A tryptophan on one of the target's helices was the landmark of this site, which also took in a tyrosine, a leucine and loops from both ends of the chain. The target was a DUF4248 domain-containing protein from Bacteroidota, possibly a single domain of it.

Target sequence: MDSMINPIPIRSYSKGELAALYLPHVQISSARRTLNCWIRKNEPLYRALLATGYTPRDVLLTPVQVALIFQYLGEP

The binder was a 92-residue minibinder that faced the target mainly with its fourth strand, the following loop and its helix.

Starting design: SPRVVLRERKEVVLSDGERYPARIRVELARDEDGQDWFYVYVRVRSPSGRTYRLERRRWAGPYDDLSAIRYAADRLARRIAEADRARRRAAQ

This is the structural model for those sequences.
């Protein structure tokens, strides 16, 4: 029954694109800012992302970084 | 023990006018690692009479905002309704 919904694919996303999946009715700049805040406040996520070469100024997220975000924040 | 922080009844209306009654329940609970999570439970009734249930979790964090969780739940309910419609149309 629950398998009727396809999972959101693990692939590269821009931060704006991914933020819009989490907050579809918020302006994209506000959604991106909120995602940045969630990442910074989730210390184990932030540490894991930094280990991949992530910086807070990055526009594009790699599939590994997206997988970490889904793991620590939950799927959008 | 989990604490219910949101309980709503609503209706998903698709672009063709089909209506899907939905129930949303959100619980706040702490996992074994000490992290707080919202556990989102969504139940959707198809026009066919079939009932779908789904659960997901979202990190609560120290700032967390139930409006963001409501958006996530609404989106899940819509995705269930859309998947049901697609399934029913493919069976025609």
């Amino acid at each position: 029954m629950d398998s009727m919904i396809n999972p959101i694919p693990i692939r590269s996303y821009s931060k704006g694109e991914l933020a819009a999946l989490y907050l579809p009715h918020v302006q994209i700049s506000s959604a991106r800012r909120t995602l940045n805040c969630w990442i910074r406040k989730n210390e184990p996520l932030y540490r894991a992302l930094l280990a991949t070469g992530y910086t807070p100024r990055d526009v594009l997220l790699t599939p590994v970084q997206v997988a970490l975000i889904f793991q620590y924040l939950g799927e959008p | 023990s989990p604490r219910v922080v949101l309980r709503e009844r609503k209706e998903v209306v698709l672009s063709d006018g089909e209506r899907y009654p939905a129930r949303i329940r959100v619980e706040l609970a702490r996992d074994e690692d000490g992290q707080d999570w919202f556990y989102v439970y969504v139940r959707v009734r198809s026009p066919s009479g079939r009932t779908y249930r789904l659960e997901r979790r979202r990190w609560a964090g120290p700032y967390d905002d139930l409006s963001a969780i409501r958006y996530a739940a609404d989106r899940l309910a819509r995705r269930i309704a859309e998947a049901d419609r697609a399934r029913r149309r493919a069976a025609q």

Every structure and outcome described here came from a model's prediction, and none from an experiment. Each mutant was built on the best design so far, the incumbent, and compared with it.

## Mutant 1: R56W

Under R56W, the predicted affinity of the binder hardly moved. Arg56, on the binder's fourth strand, had formed a salt bridge with target Glu75. Tryptophan instead lay against that glutamate and hydrogen-bonded to its backbone, which may have made up for the lost charge pair. The starting design remained the incumbent.

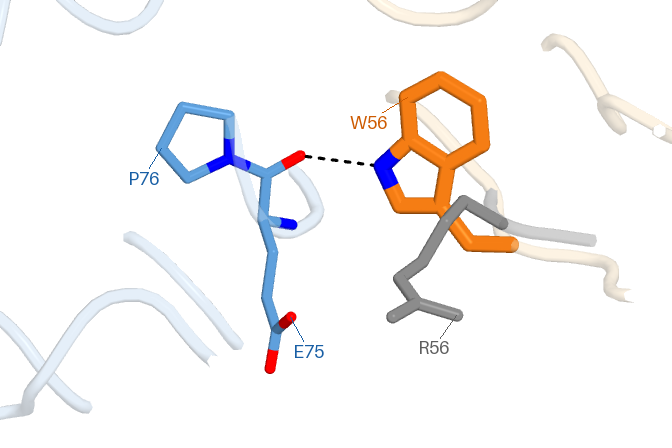
R56W beside target Glu75 and Pro76, with the old side chain gray, the new one orange and the target's residues blue. Only one of the repeated predictions is pictured each time, with dashes for its possible hydrogen bonds; the text follows the consensus of the predictions, so the two can differ.

## Mutant 2: Y71E

Incorporating Y71E left the computed affinity about the same. Tyr71, on the binder's helix, had rested against target His25, and glutamate kept that contact while adding a hydrogen bond. Elsewhere, binder Arg56 and Arg75 gained packing with target Glu75 and Pro24 respectively, and binder Arg79 moved its hydrogen bond from the backbone of target Asn6 to that of Pro76. These shifts brought no net benefit, and the edit was not kept.

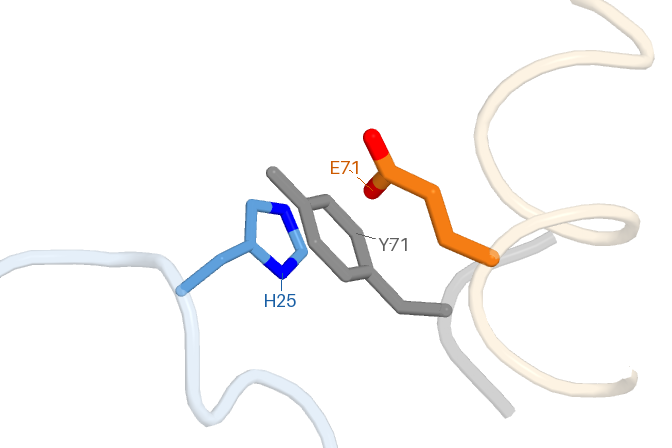
Y71E next to target His25.

## Mutant 3: W59Y

The prediction flagged W59Y for a large loss of affinity. Trp59, on the binder's fourth strand, had packed against target Lys41, Asn42 and Leu73, with a hydrogen bond between its backbone and that of Leu73. The tyrosine mutant could not be placed reliably on the target. Its smaller ring presumably covered too little of this patch, and the edit was dropped.

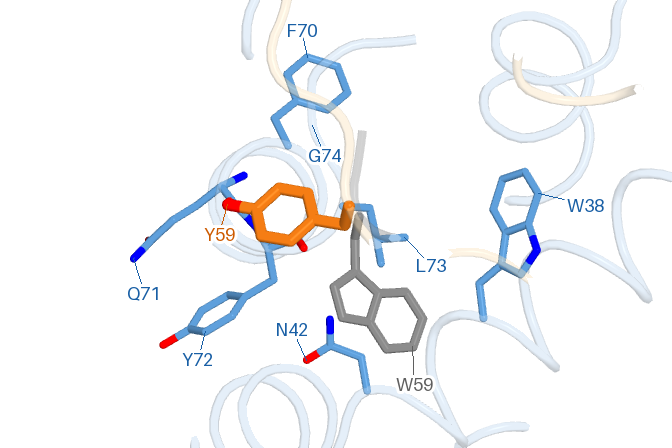
W59Y laid onto the earlier design's pose, near target Trp38, Asn42, Tyr72 and Leu73.

## Mutant 4: W59H

Carrying W59H, the modelled complex appeared far less stable than the incumbent's. Histidine is smaller and more polar than tryptophan, and it too yielded no dependable pose. Both replacements could in principle have made the backbone bond to target Leu73, which suggested that the broad indole ring itself mattered. The binder kept Trp59.

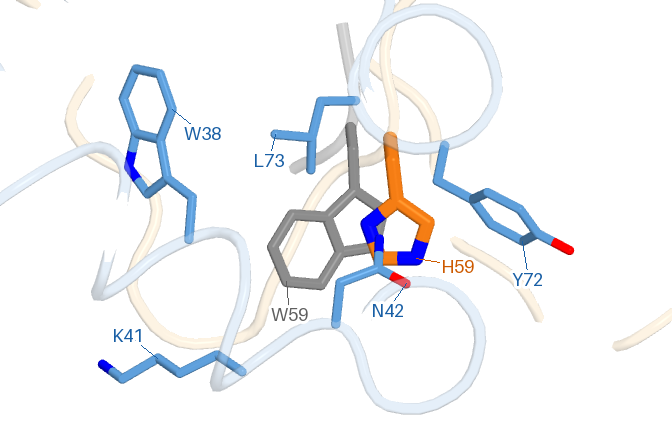
W59H superimposed on the earlier design's pose, with target Trp38, Lys41, Asn42 and Leu73.

## Mutant 5: R56M

With R56M, predicted binding went up. The binder's strand gave up its salt bridge to target Glu75, and methionine only grazed that residue and Pro76. The charge pair again looked dispensable, but such light contact did not explain the gain. This mutant became the incumbent.

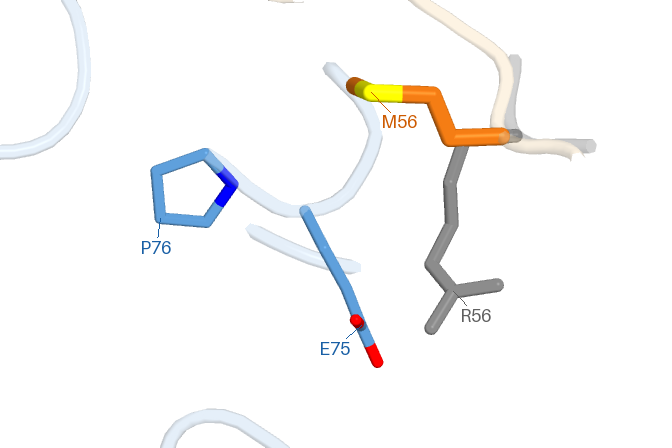
R56M alongside target Glu75 and Pro76.

## Mutant 6: L54F

Under L54F, the expected affinity moved sharply downward. Leu54, on the binder's fourth strand, had leaned on target Ile5, and phenylalanine reached both Ile5 and Met1. Target Ile5 also gained a contact with binder Ala83 and lost its contact with binder Arg79. The bulkier ring may have disturbed how the target's N-terminal segment lay between strand and helix. Leucine stayed.

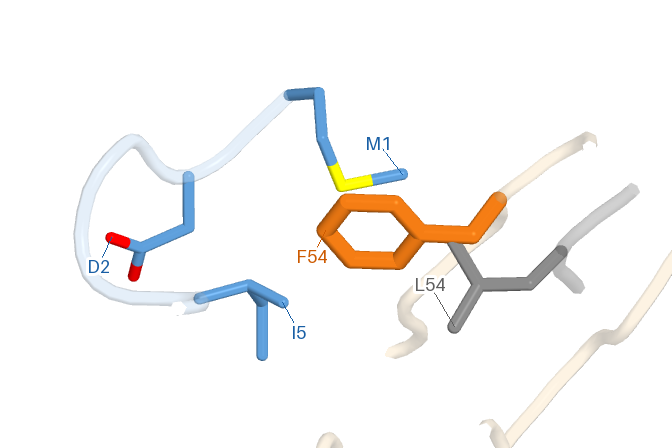
L54F near target Met1, Asp2 and Ile5.

## Mutant 7: R87E

Incorporating R87E greatly reduced the predicted affinity. Arg87, late in the binder's helix, had merely brushed target Met4, yet the mutant had no trustworthy pose. That faint contact could not account for the loss. Repulsion between the new glutamate and target Asp2 was one possible cause. The edit was discarded.

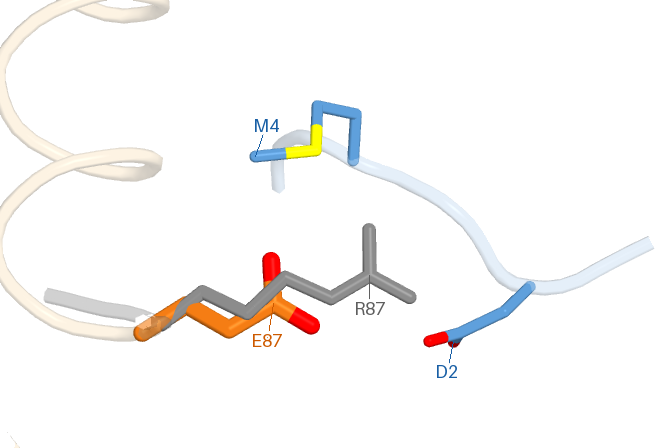
R87E laid onto the earlier design's pose, beside target Asp2 and Met4.

## Mutant 8: W59H

W59H, now combined with Met56 in the binder, was again flagged for a large predicted loss of affinity. Where tryptophan had covered target Lys41, Asn42 and Leu73, histidine left the binder's placement uncertain. The improvement along the strand had evidently not eased the need for the larger ring, and the incumbent stood.

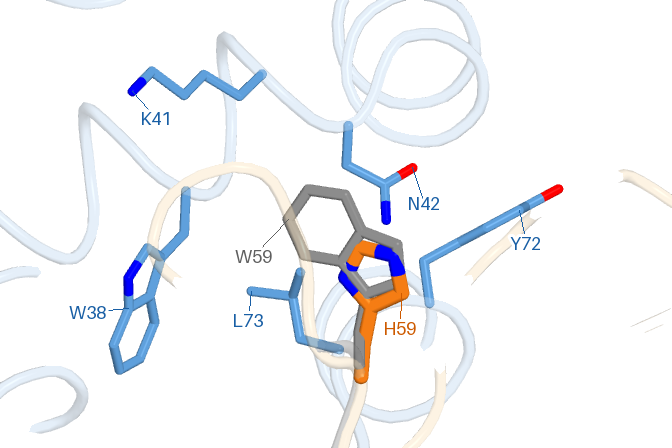
W59H overlaid on the earlier design's pose, among target Trp38, Lys41, Asn42 and Leu73.

## Mutant 9: R79Y

Carrying R79Y, the complex was predicted to be much less stable than the incumbent's. Arg79, on the binder's helix, had lain against target Ile5 and hydrogen-bonded to the backbone of target Asn6. No reliable arrangement emerged with tyrosine. A rigid ring was probably a poor substitute for a long, flexible chain tipped with hydrogen-bond donors, and arginine was retained.

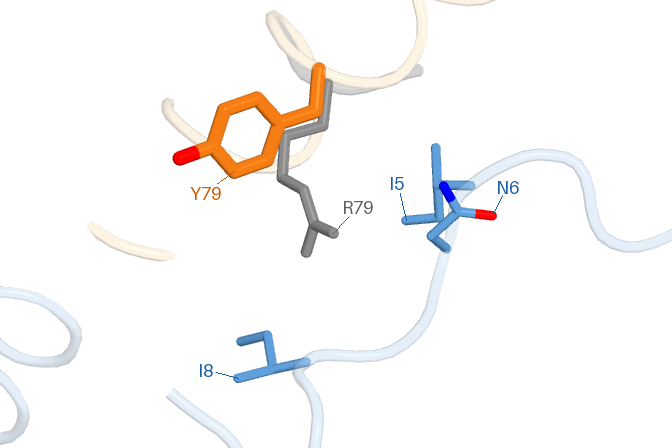
R79Y placed on the earlier design's pose, near target Ile5, Asn6 and Ile8.

## Mutant 10: P62N

What happened to modelled binding with P62N was that it rose. Pro62, in the binder's loop after the fourth strand, had touched target Lys41, whereas asparagine settled against target Trp38. The backbone of binder Gly61 gained a hydrogen bond to target Lys41, and binder Asp84 met target Met4. Removing proline's ring may have let the loop adopt a better-fitting shape. The edit joined R56M in the incumbent.

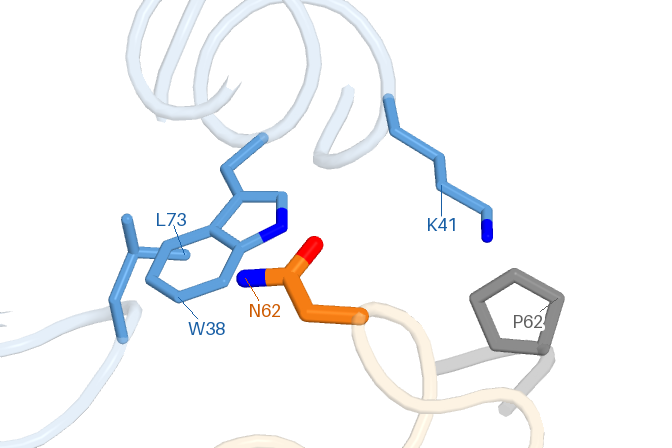
P62N with the old binder laid onto the new pose, beside target Trp38, Lys41 and Leu73.

## Mutant 11: R57K

Under R57K, the computed affinity moved downward. Arg57, on the binder's fourth strand, had skimmed target Gln71, Leu73, Gly74 and Glu75. Lysine preserved the charge and most of these glancing contacts but no longer reached Gln71. So small a difference did not clearly explain the decline. The edit was left out.

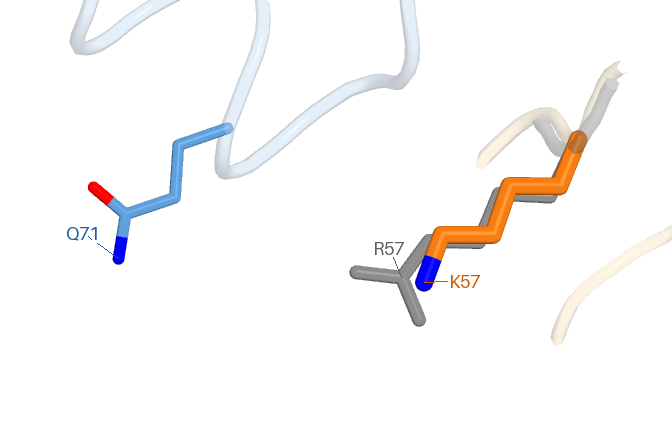
R57K next to target Gln71.

## Mutant 12: R79Q

Incorporating R79Q reduced the expected affinity. In this incumbent, binder Arg79 packed against target Ile5, which glutamine scarcely reached. Together with the tyrosine result, this suggested that the position needed arginine's flexible length, its charge or both. The incumbent was unchanged.

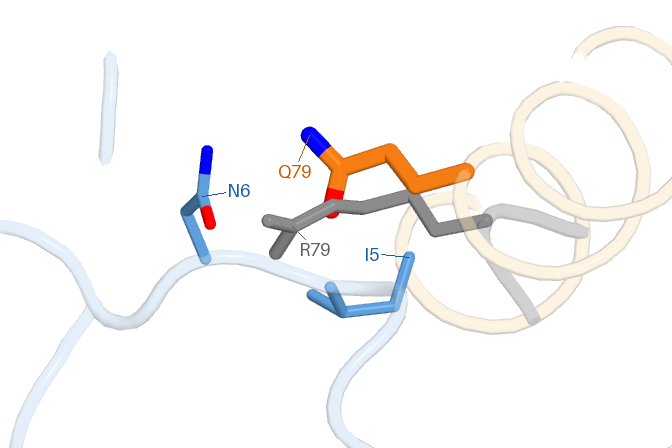
R79Q beside target Ile5 and Asn6.

## Mutant 13: L76F

L76F drew a flag for a predicted loss of affinity. Leu76, on the binder's helix, had made no lasting contact with the target. Phenylalanine reached the target's C-terminal Pro76, while binder Asp84 parted from target Met4. Accommodating the ring may have cost more than the new contact returned, and the edit was set aside.

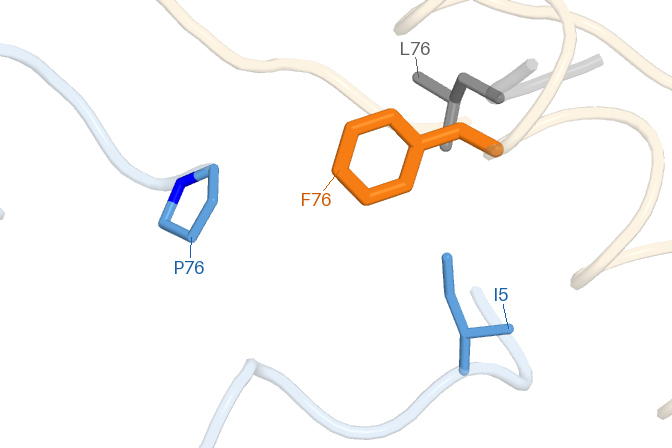
L76F with target Ile5 and Pro76.

## Mutant 14: N62M

Carrying N62M, the computed complex appeared more stable than the incumbent's. Binder Asn62 had packed only against target Trp38. Methionine spread across target Tyr22, Trp38 and Leu73, and its backbone hydrogen-bonded to Trp38. A flexible, nonpolar side chain plausibly suited this aromatic and aliphatic cluster better than either proline or asparagine.

The gain came despite losses elsewhere: binder Tyr63 left target Trp38, binder Asp84 left target Met4, and binder Arg75 lost its hydrogen bond to the backbone of target Leu21. Met62 was carried forward with Met56.

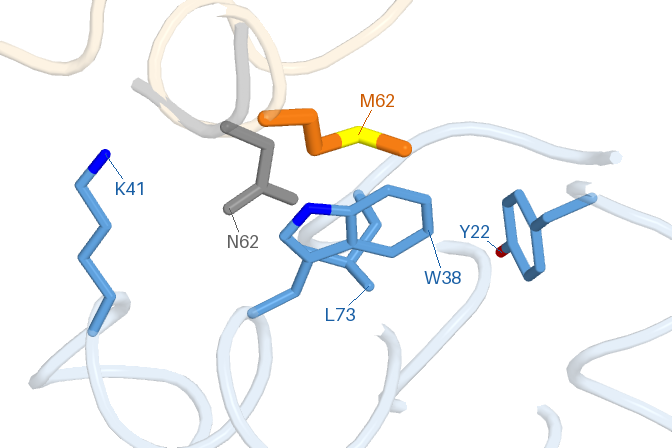
N62M among target Tyr22, Trp38, Lys41 and Leu73.

## Mutant 15: R75F

With R75F, predicted binding went up. Arg75, on the binder's helix, had rested on target Pro24, and phenylalanine did likewise. Aromatic faces pack well against proline rings, which may explain the improvement. Meanwhile, binder Arg79 traded its contact with target Ile5 for a hydrogen bond to the backbone of target Pro76, and binder Ala83 lost touch with target Met4. The incumbent now carried Met56, Met62 and Phe75.

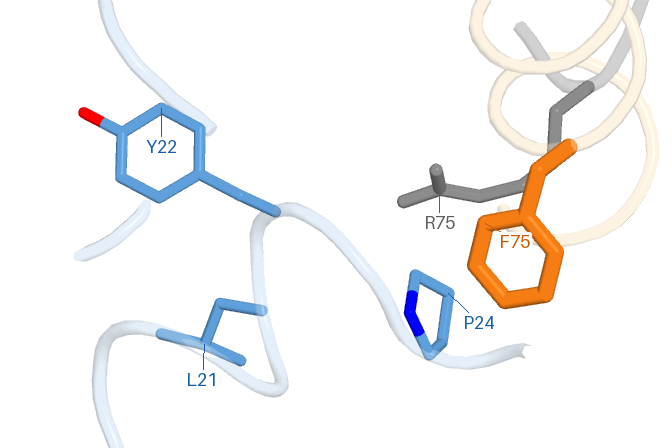
R75F near target Leu21, Tyr22 and Pro24.

## Mutant 16: F75D

Under F75D, the modelled affinity fell. Where binder Phe75 had lain on target Pro24, aspartate made only marginal contact with Pro24 and His25. The bond from binder Arg79 to target Pro76 also disappeared. A short, charged side chain probably offered the proline too little nonpolar surface, so phenylalanine stayed.

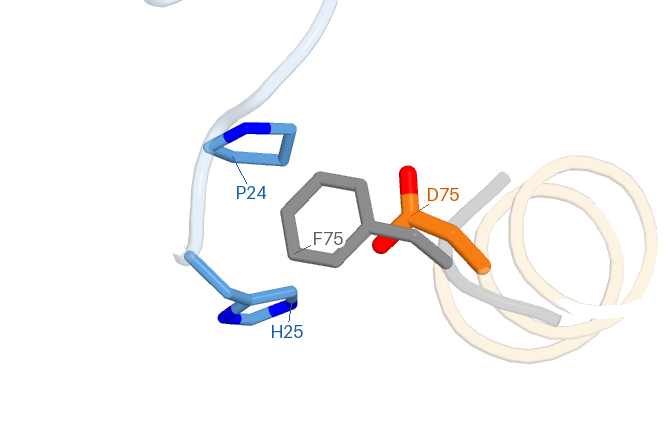
F75D beside target Pro24 and His25.

## Mutant 17: A72R

Incorporating A72R lowered the predicted affinity. Ala72, on the binder's helix, had had no steady partner on the target. Arginine hydrogen-bonded to the backbone of target Pro76, while binder Arg79 lost its own bond there. Binder Gln35 gained hydrogen bonds to target Asn42 and the backbone of target Tyr72, and binder Trp37 met target Gly74.

The neighbouring arginines may have competed for the target's C-terminus, though the contacts alone did not explain why a busier interface fared worse. The edit was not adopted.

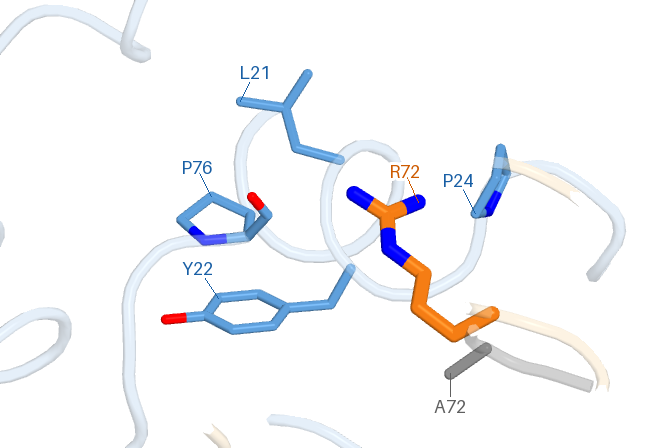
A72R with target Leu21, Tyr22, Pro24 and Pro76.

## Mutant 18: G61K

The flag on G61K was for a steep drop in computed affinity. Lysine preserved the backbone hydrogen bond that Gly61, in the binder's loop, had made to target Lys41, although binder Arg79 lost its bond to target Pro76. The loop may have needed glycine's conformational freedom, or the added positive charge may have been unwelcome beside the target's lysine. Glycine was kept.

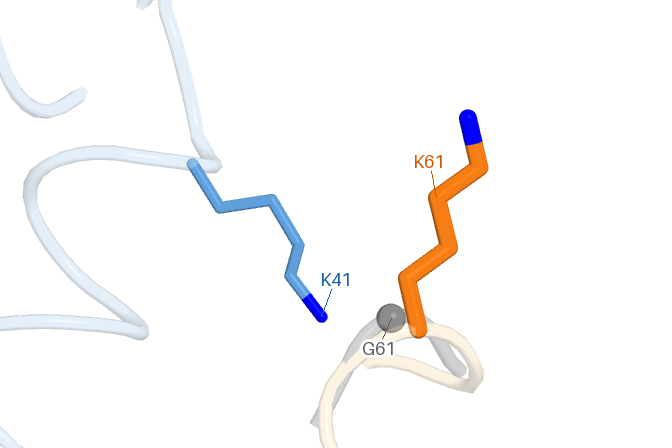
G61K next to target Lys41.

## Mutant 19: R58M

Carrying R58M, the modelled complex appeared far less stable than the incumbent's. Arg58, on the binder's fourth strand, had packed against target Tyr22 and Pro76 and hydrogen-bonded to the backbone of target Glu75. Methionine held on to Tyr22 alone.

Hydrogen bonds from binder Met62 to target Trp38 and from binder Arg79 to target Pro76 also went, as did the packing of binder Ile80 on target Ile5. New contacts of binder Trp37 with target Gly74 and binder Phe75 with target His25 did not compensate. Arginine's polar tip probably helped to secure the target's C-terminal end, and the edit was rejected.

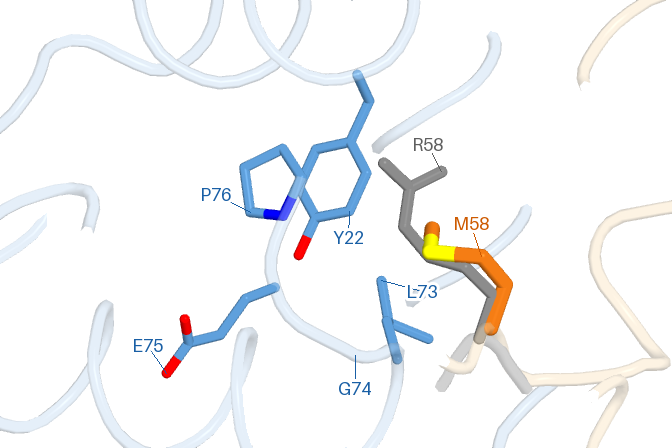
R58M near target Tyr22, Leu73, Gly74, Glu75 and Pro76.

## The resulting design

The best design overall was mutant 15, which carried R56M+P62M+R75F relative to the start, with position 62 reached by way of asparagine. It was predicted to bind far better than the starting design, and its interface was modelled with confidence.

Final design: SPRVVLRERKEVVLSDGERYPARIRVELARDEDGQDWFYVYVRVRSPSGRTYRLEMRRWAGMYDDLSAIRYAADFLARRIAEADRARRRAAQ

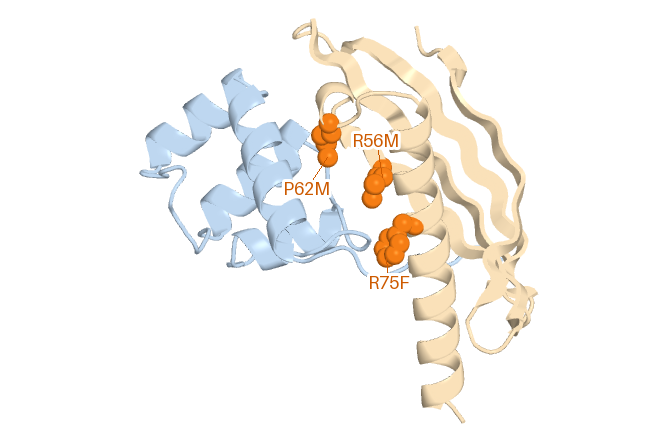
The whole final complex, with the target pale blue, the binder pale orange and the side chains changed by R56M+P62M+R75F as orange spheres.

## What this target wanted from a binder

The predictions favored a fourth strand anchored by tryptophan at binder position 59, against target Lys41, Asn42 and Leu73, and by arginine at 58, spanning target Tyr22 and the C-terminal residues. In the binder's loop, they favored glycine at 61 and a flexible, nonpolar methionine at 62 for the cluster around target Trp38. On the binder's helix, they preferred phenylalanine at 75 over target Pro24, and arginine at 79. Methionine did best at binder position 56, where a salt bridge was unnecessary, while position 71 accepted tyrosine or glutamate.

The predictions disfavored smaller rings at binder position 59, methionine at 58, lysine at 61, aspartate at 75, and tyrosine or glutamine at 79. Extra bulk at binder positions 54, 72 and 76 created contacts yet lowered the expected affinity. Even the binder's lightly engaged Arg57 and Arg87 did better than their replacements, so sparse contact was no assurance that a position was free to change.